User: The target is a DUF5675 domain-containing protein from Bacteroidota, possibly a single domain of it.

Target sequence: MKLELIRTYFPNGTNGTIFLNGKILCYSIELPWHNNLSRISCIPEGTYELRKRYSPKYKWHLLLNNVPNRQLILIHVANDAKKELKGCIAPVSLLTAEGKGLESRIALKKINAIVFPELDQNKSRTPPSTSGTITSFLTIKS

Starting nanobody, numbered sequentially along the chain: QVQLVESGGGLVQAGGSLRLSCAASGSIFDIVSMGWYRQAPGKQRELVAAIFPYGIINYADSVKGRFTLSRDNAKNTVYLQMNSLKPEDTAVYYCNVRQRERYWGQGTQVTVSS

Reply: All structures and binding changes here come from computed predictions, not laboratory measurements.

User: What does p.Tyr54Ser do in the nanobody's CDR2?

Reply: The modelled interaction gets much weaker. Tyr54 rests against the target's Tyr27, Leu94 and Leu95, whereas the serine variant has no reliable placement. Serine is probably too small to cover that hydrophobic patch. The starting sequence remains the working design.

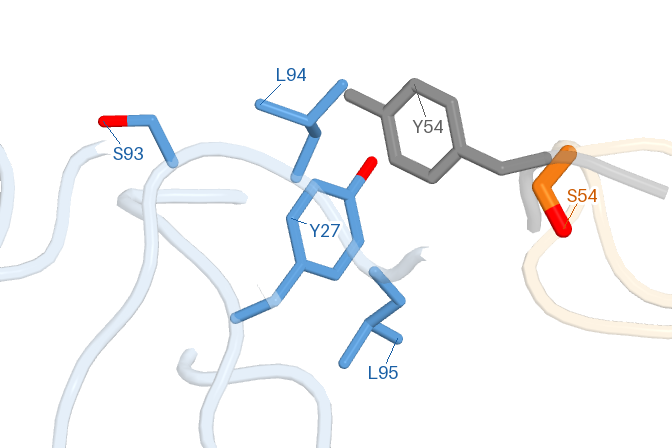
The p.Tyr54Ser replacement near target Tyr27, Leu94 and Leu95, with the old side chain gray, the new one orange and target residues blue. Only one of the repeated predictions is pictured each time, with dashes for its possible hydrogen bonds; some don't hold up in repeat predictions, and the text doesn't count them.

User: How about p.Arg100Asn in CDR3?

Reply: It is predicted to bind more tightly and joins the working design. Arg100 forms a salt bridge with target Glu4 and lies against Phe19 and Gly22. Asn100 hydrogen-bonds to Glu4 and keeps the Phe19 contact. A compact, neutral amide may fit here well enough to outweigh the lost charge pairing.

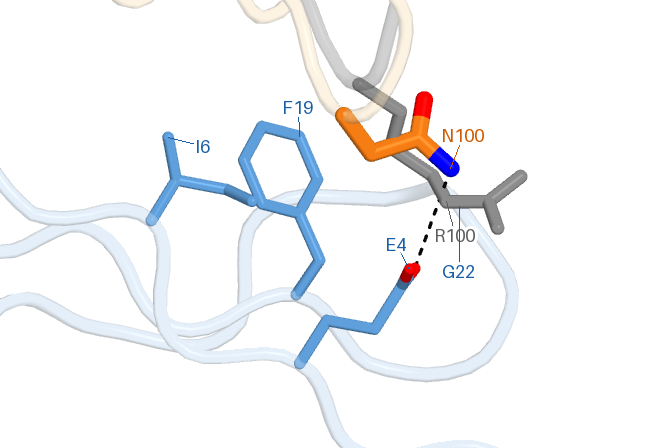
The p.Arg100Asn replacement with target Glu4, Phe19 and Gly22.

User: What happens with p.Tyr54Arg?

Reply: The variant is far inferior by the score and is dropped. In the working design, Tyr54 now hydrogen-bonds to target Asn15 and touches Leu95; with arginine, the binding position is uncertain. Since both small serine and long, charged arginine fare poorly, the aromatic ring likely matters.

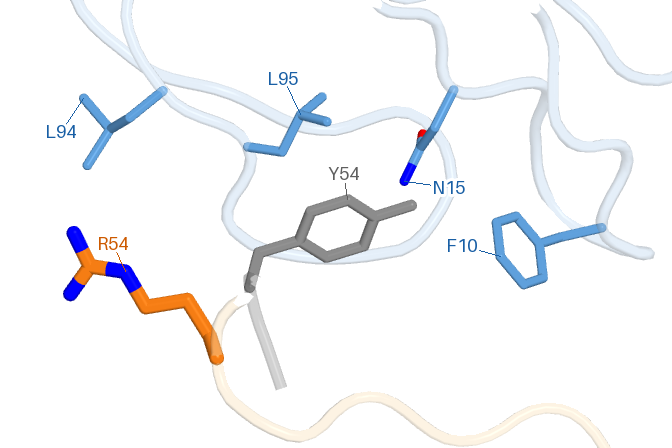
The p.Tyr54Arg replacement with target Asn15, Leu94 and Leu95.

User: And p.Asp30Trp, in CDR1?

Reply: The predicted effect is strongly negative, so Asp30 stays. It sits against target Ile24, but no dependable complex emerges with tryptophan. A large ring might seem suited to an isoleucine neighbour, yet this spot may favor something short and acidic.

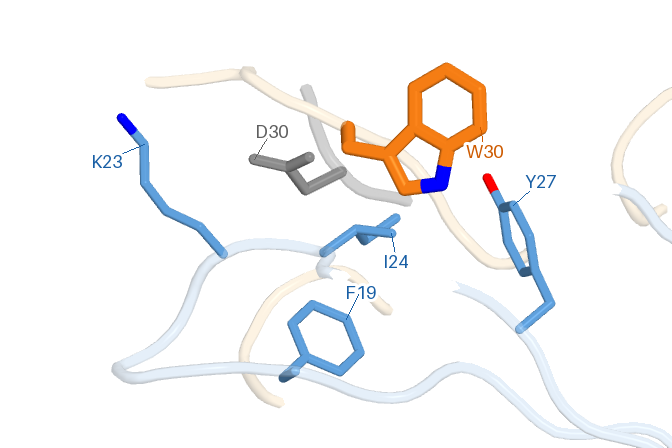
The p.Asp30Trp replacement with target Lys23 and Ile24.

User: What if p.Phe52Tyr in CDR2 is combined with p.Arg102Met in CDR3?

Reply: Together they are predicted to bind much more weakly, and neither is kept. Phe52 lies against target Thr8 and Phe10, while Arg102 hydrogen-bonds to the backbone of target Ser142. The variant's contacts cannot be trusted. Tyrosine's hydroxyl could crowd the packing, and methionine cannot donate that hydrogen bond, but this step cannot separate the two.

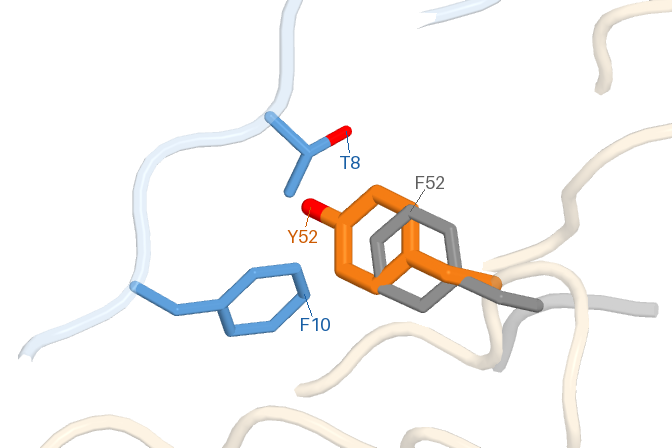
The p.Phe52Tyr replacement with target Thr8 and Phe10.

User: How do p.Asp30Tyr and p.Ile56Met fare together?

Reply: The pair greatly weakens the modelled interaction and is discarded. Asp30 contacts target Ile24, and Ile56 in CDR2 contacts target Phe10 and Ala97; after the change, the nanobody has no convincing placement. Losing the aspartate may be enough, given the tryptophan result, but methionine's share is unknown.

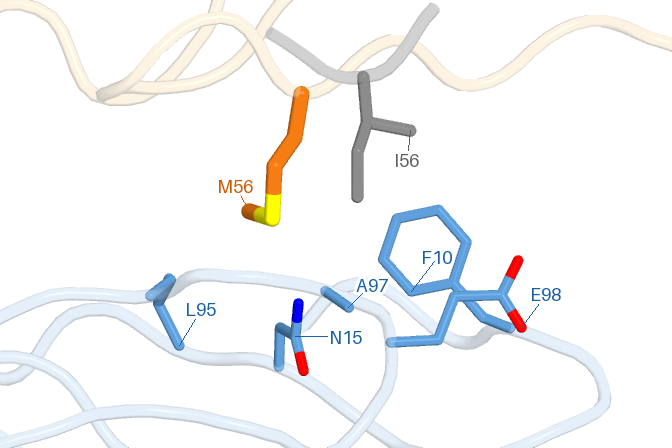
The p.Ile56Met replacement with target Phe10 and Ala97.

User: What about p.Arg98His with p.Gln99Leu, both in CDR3?

Reply: By the score, this is greatly inferior, and the working design is unchanged. Arg98 leans on target Ile6 and hydrogen-bonds to the Ser142 backbone, despite the like charge of target Lys141 nearby. Gln99 only grazes target Ile6 and Phe19. The variant's arrangement is unresolved. Histidine's shorter reach is a plausible cause, though neither replacement is tested alone.

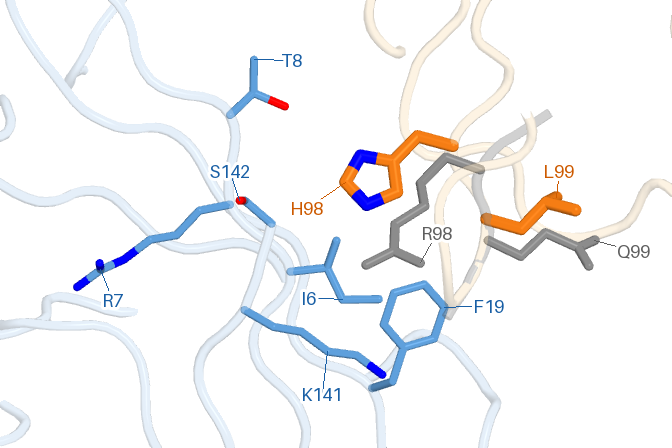
The p.Arg98His and p.Gln99Leu replacements with target Ile6, Phe19, Lys141 and Ser142.

User: What is the effect of p.Asp30Lys?

Reply: Predicted binding is much weaker, so it is set aside. Aspartate's contact with target Ile24 gives way to an uncertain complex. Lysine lengthens the side chain and reverses its charge, which may be unwelcome near target Lys23.

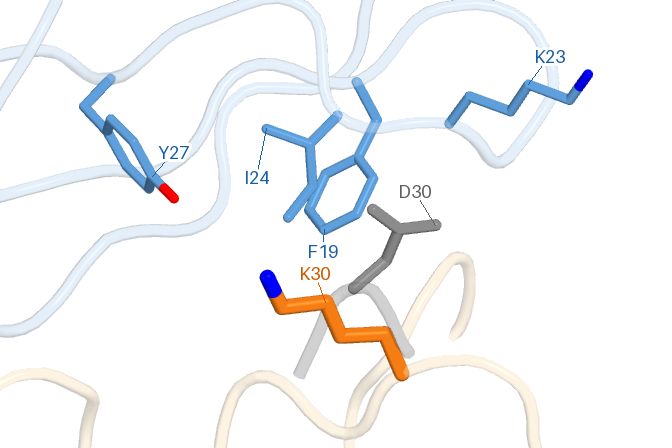
The p.Asp30Lys replacement with target Lys23 and Ile24.

User: And p.Asp30His?

Reply: Its predicted effect is heavily negative, and Asp30 is retained. The model cannot place this variant reliably, so no contact can be named in place of the one with target Ile24. Histidine is polar and smaller than tryptophan, but apparently does not substitute for a carboxylate.

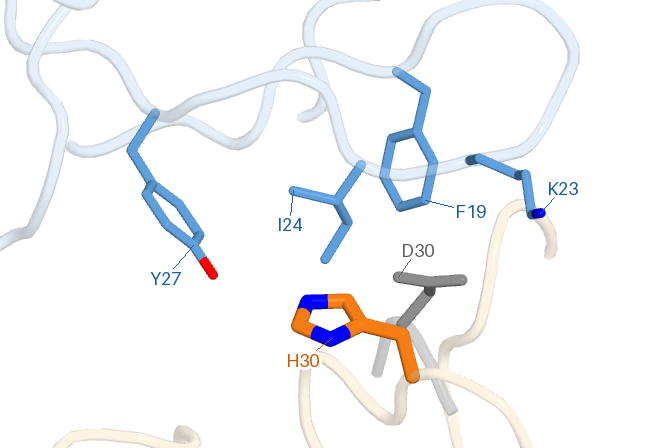
The p.Asp30His replacement with target Lys23 and Ile24.

User: What does p.Ile56Leu do?

Reply: The modelled interaction gets stronger, and Leu56 enters the working design. Isoleucine touches target Phe10 and Ala97, while leucine keeps only Phe10. Elsewhere, the nanobody's Asp30 gains contact with target Lys23 and a hydrogen bond to the Ile24 backbone. Leucine is equally hydrophobic but branches farther from the main chain, which may let the loops settle better.

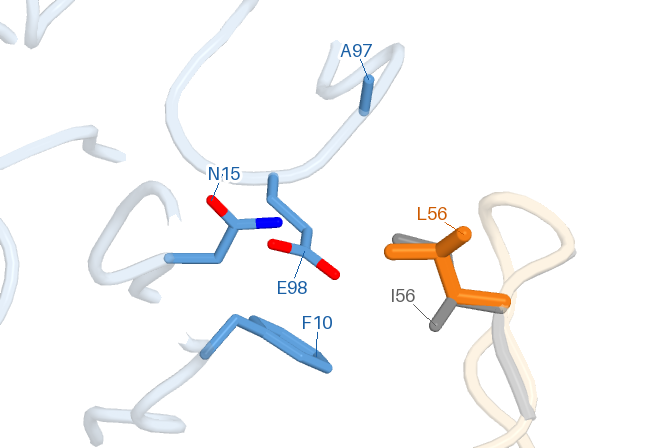
The p.Ile56Leu replacement with target Phe10 and Ala97.

User: How does p.Asn100Asp compare?

Reply: It is predicted to bind far more weakly and is not adopted. Asn100 hydrogen-bonds to target Glu4 and rests on Phe19, whereas the aspartate variant lacks a trustworthy binding position. The shapes are nearly identical, so charge is the likely cause: arginine and asparagine can both donate a hydrogen bond to Glu4, while aspartate would repel it.

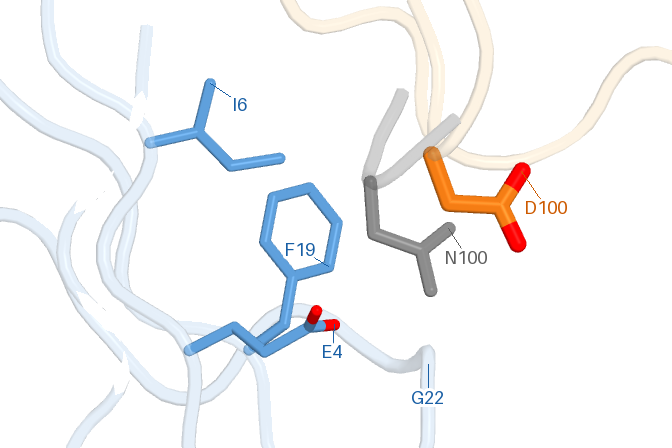
The p.Asn100Asp replacement with target Glu4 and Phe19.

User: What about p.Asp30Ala?

Reply: The score rates it far inferior, leaving the working design as it is. Asp30 touches target Lys23 and Ile24 and hydrogen-bonds to the latter's backbone; with alanine, the complex is poorly defined. Bulk alone therefore cannot explain the results at this position, and the carboxylate itself seems important.

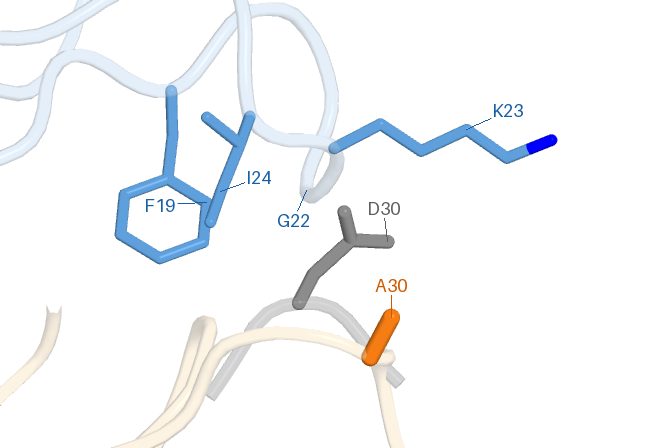
The p.Asp30Ala replacement with target Lys23 and Ile24.

User: What happens when p.Ser33Asp in CDR1 accompanies p.Gln99Lys?

Reply: The predicted effect is positive, and both pass into the working design. Ser33 has no consistent target contact, and Asp33 just brushes target Thr8. Lys99, like glutamine, only skims target Ile6 and Phe19.

The larger changes are nearby. The nanobody's Arg98 and Arg102 release the backbone of target Ser142. Arg98 now hydrogen-bonds to target Thr8 and the Arg7 backbone, and the backbone of the nanobody's Asn100 bonds to target Lys141. The benefit may come from this rearrangement of CDR3, but the step cannot credit either replacement alone.

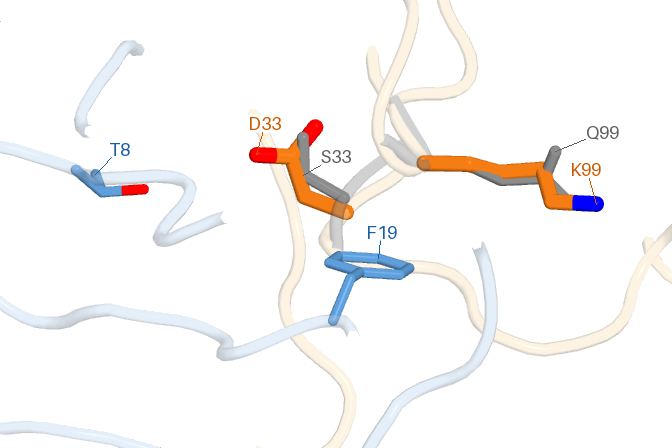
The p.Ser33Asp and p.Gln99Lys replacements with target Thr8 and Phe19.

User: And p.Lys99Thr?

Reply: Predicted binding is essentially unchanged, so the working design keeps Lys99. Threonine makes the same glancing contact with target Ile6 and Phe19, although the nanobody's Arg98 no longer rests on Ile6. Lysine's length and charge thus appear dispensable.

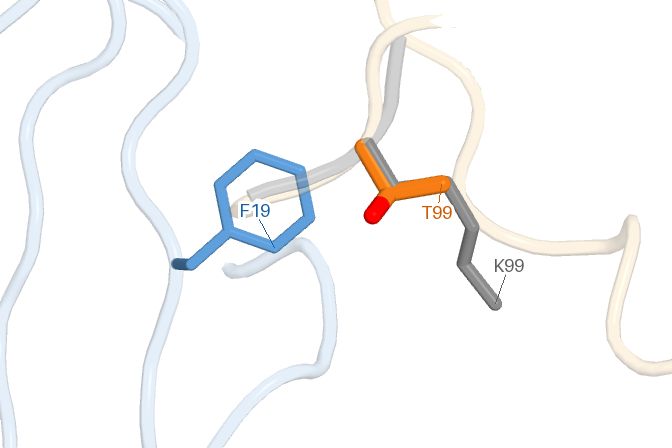
The p.Lys99Thr replacement with target Phe19.

User: What does p.Arg98Asn do?

Reply: The modelled interaction becomes much weaker, and Arg98 is kept. Asn98 touches target Ile6 and Phe19 but lacks arginine's hydrogen bonds to Thr8 and the Arg7 backbone. The nanobody shifts: its Leu47 meets target Thr8 and Phe10, and its Phe52 meets Asn15, while its Asp30 loses hold of Lys23 and Ile24. Arginine's long reach probably helps anchor the original orientation.

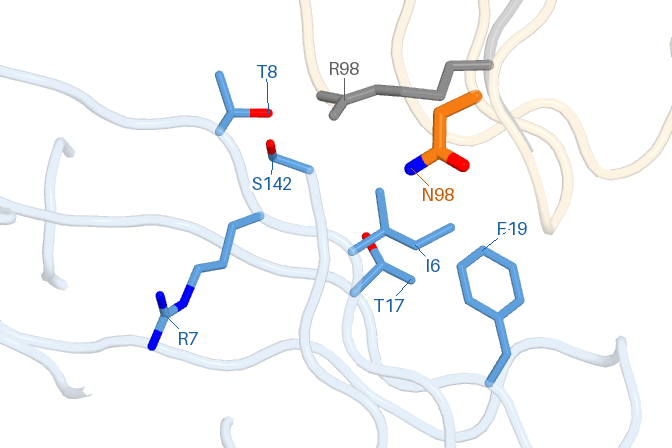
The p.Arg98Asn replacement with target Ile6, Arg7, Thr8 and Phe19.

User: Which design is best overall?

Reply: The one carrying p.Ser33Asp, p.Ile56Leu, p.Gln99Lys and p.Arg100Asn. It is far superior to the start by the score, and its interface is predicted with confidence.

Final nanobody: QVQLVESGGGLVQAGGSLRLSCAASGSIFDIVDMGWYRQAPGKQRELVAAIFPYGLINYADSVKGRFTLSRDNAKNTVYLQMNSLKPEDTAVYYCNVRKNERYWGQGTQVTVSS

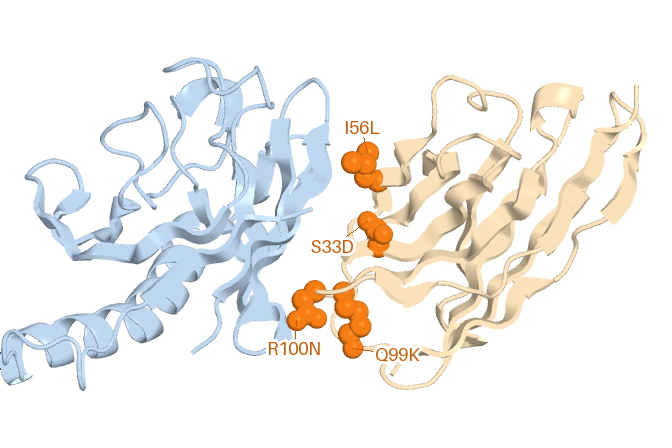
The final complex, with the target pale blue, the nanobody pale orange and side chains that differ from the start as orange spheres.

User: What does this target want from a binder?

Reply: The predictions favor hydrophobic cover for its strands, supported by specific hydrogen bonds. The nanobody's Val32 covers target Ile6, Thr17 and Phe19, while its Phe52, Leu56 and Asn58 gather around target Phe10. Leucine is preferred to isoleucine at 56, and aromatic Tyr54 suits target Leu95. Val32 and Asn58 are never varied, and Phe52 only in a pair, so their requirements are less certain.

For polar contacts, the models favor short, acidic Asp30 at the target's Ile24 backbone, long Arg98 reaching target Thr8 and the Arg7 backbone, and a neutral donor, Asn100, facing target Glu4. Position 99 accepts lysine or threonine alongside Asp33.

The predictions argue against trading Asp30 for an aromatic, basic or tiny residue, replacing Tyr54 with serine or arginine, shortening Arg98, or placing a negative charge at 100.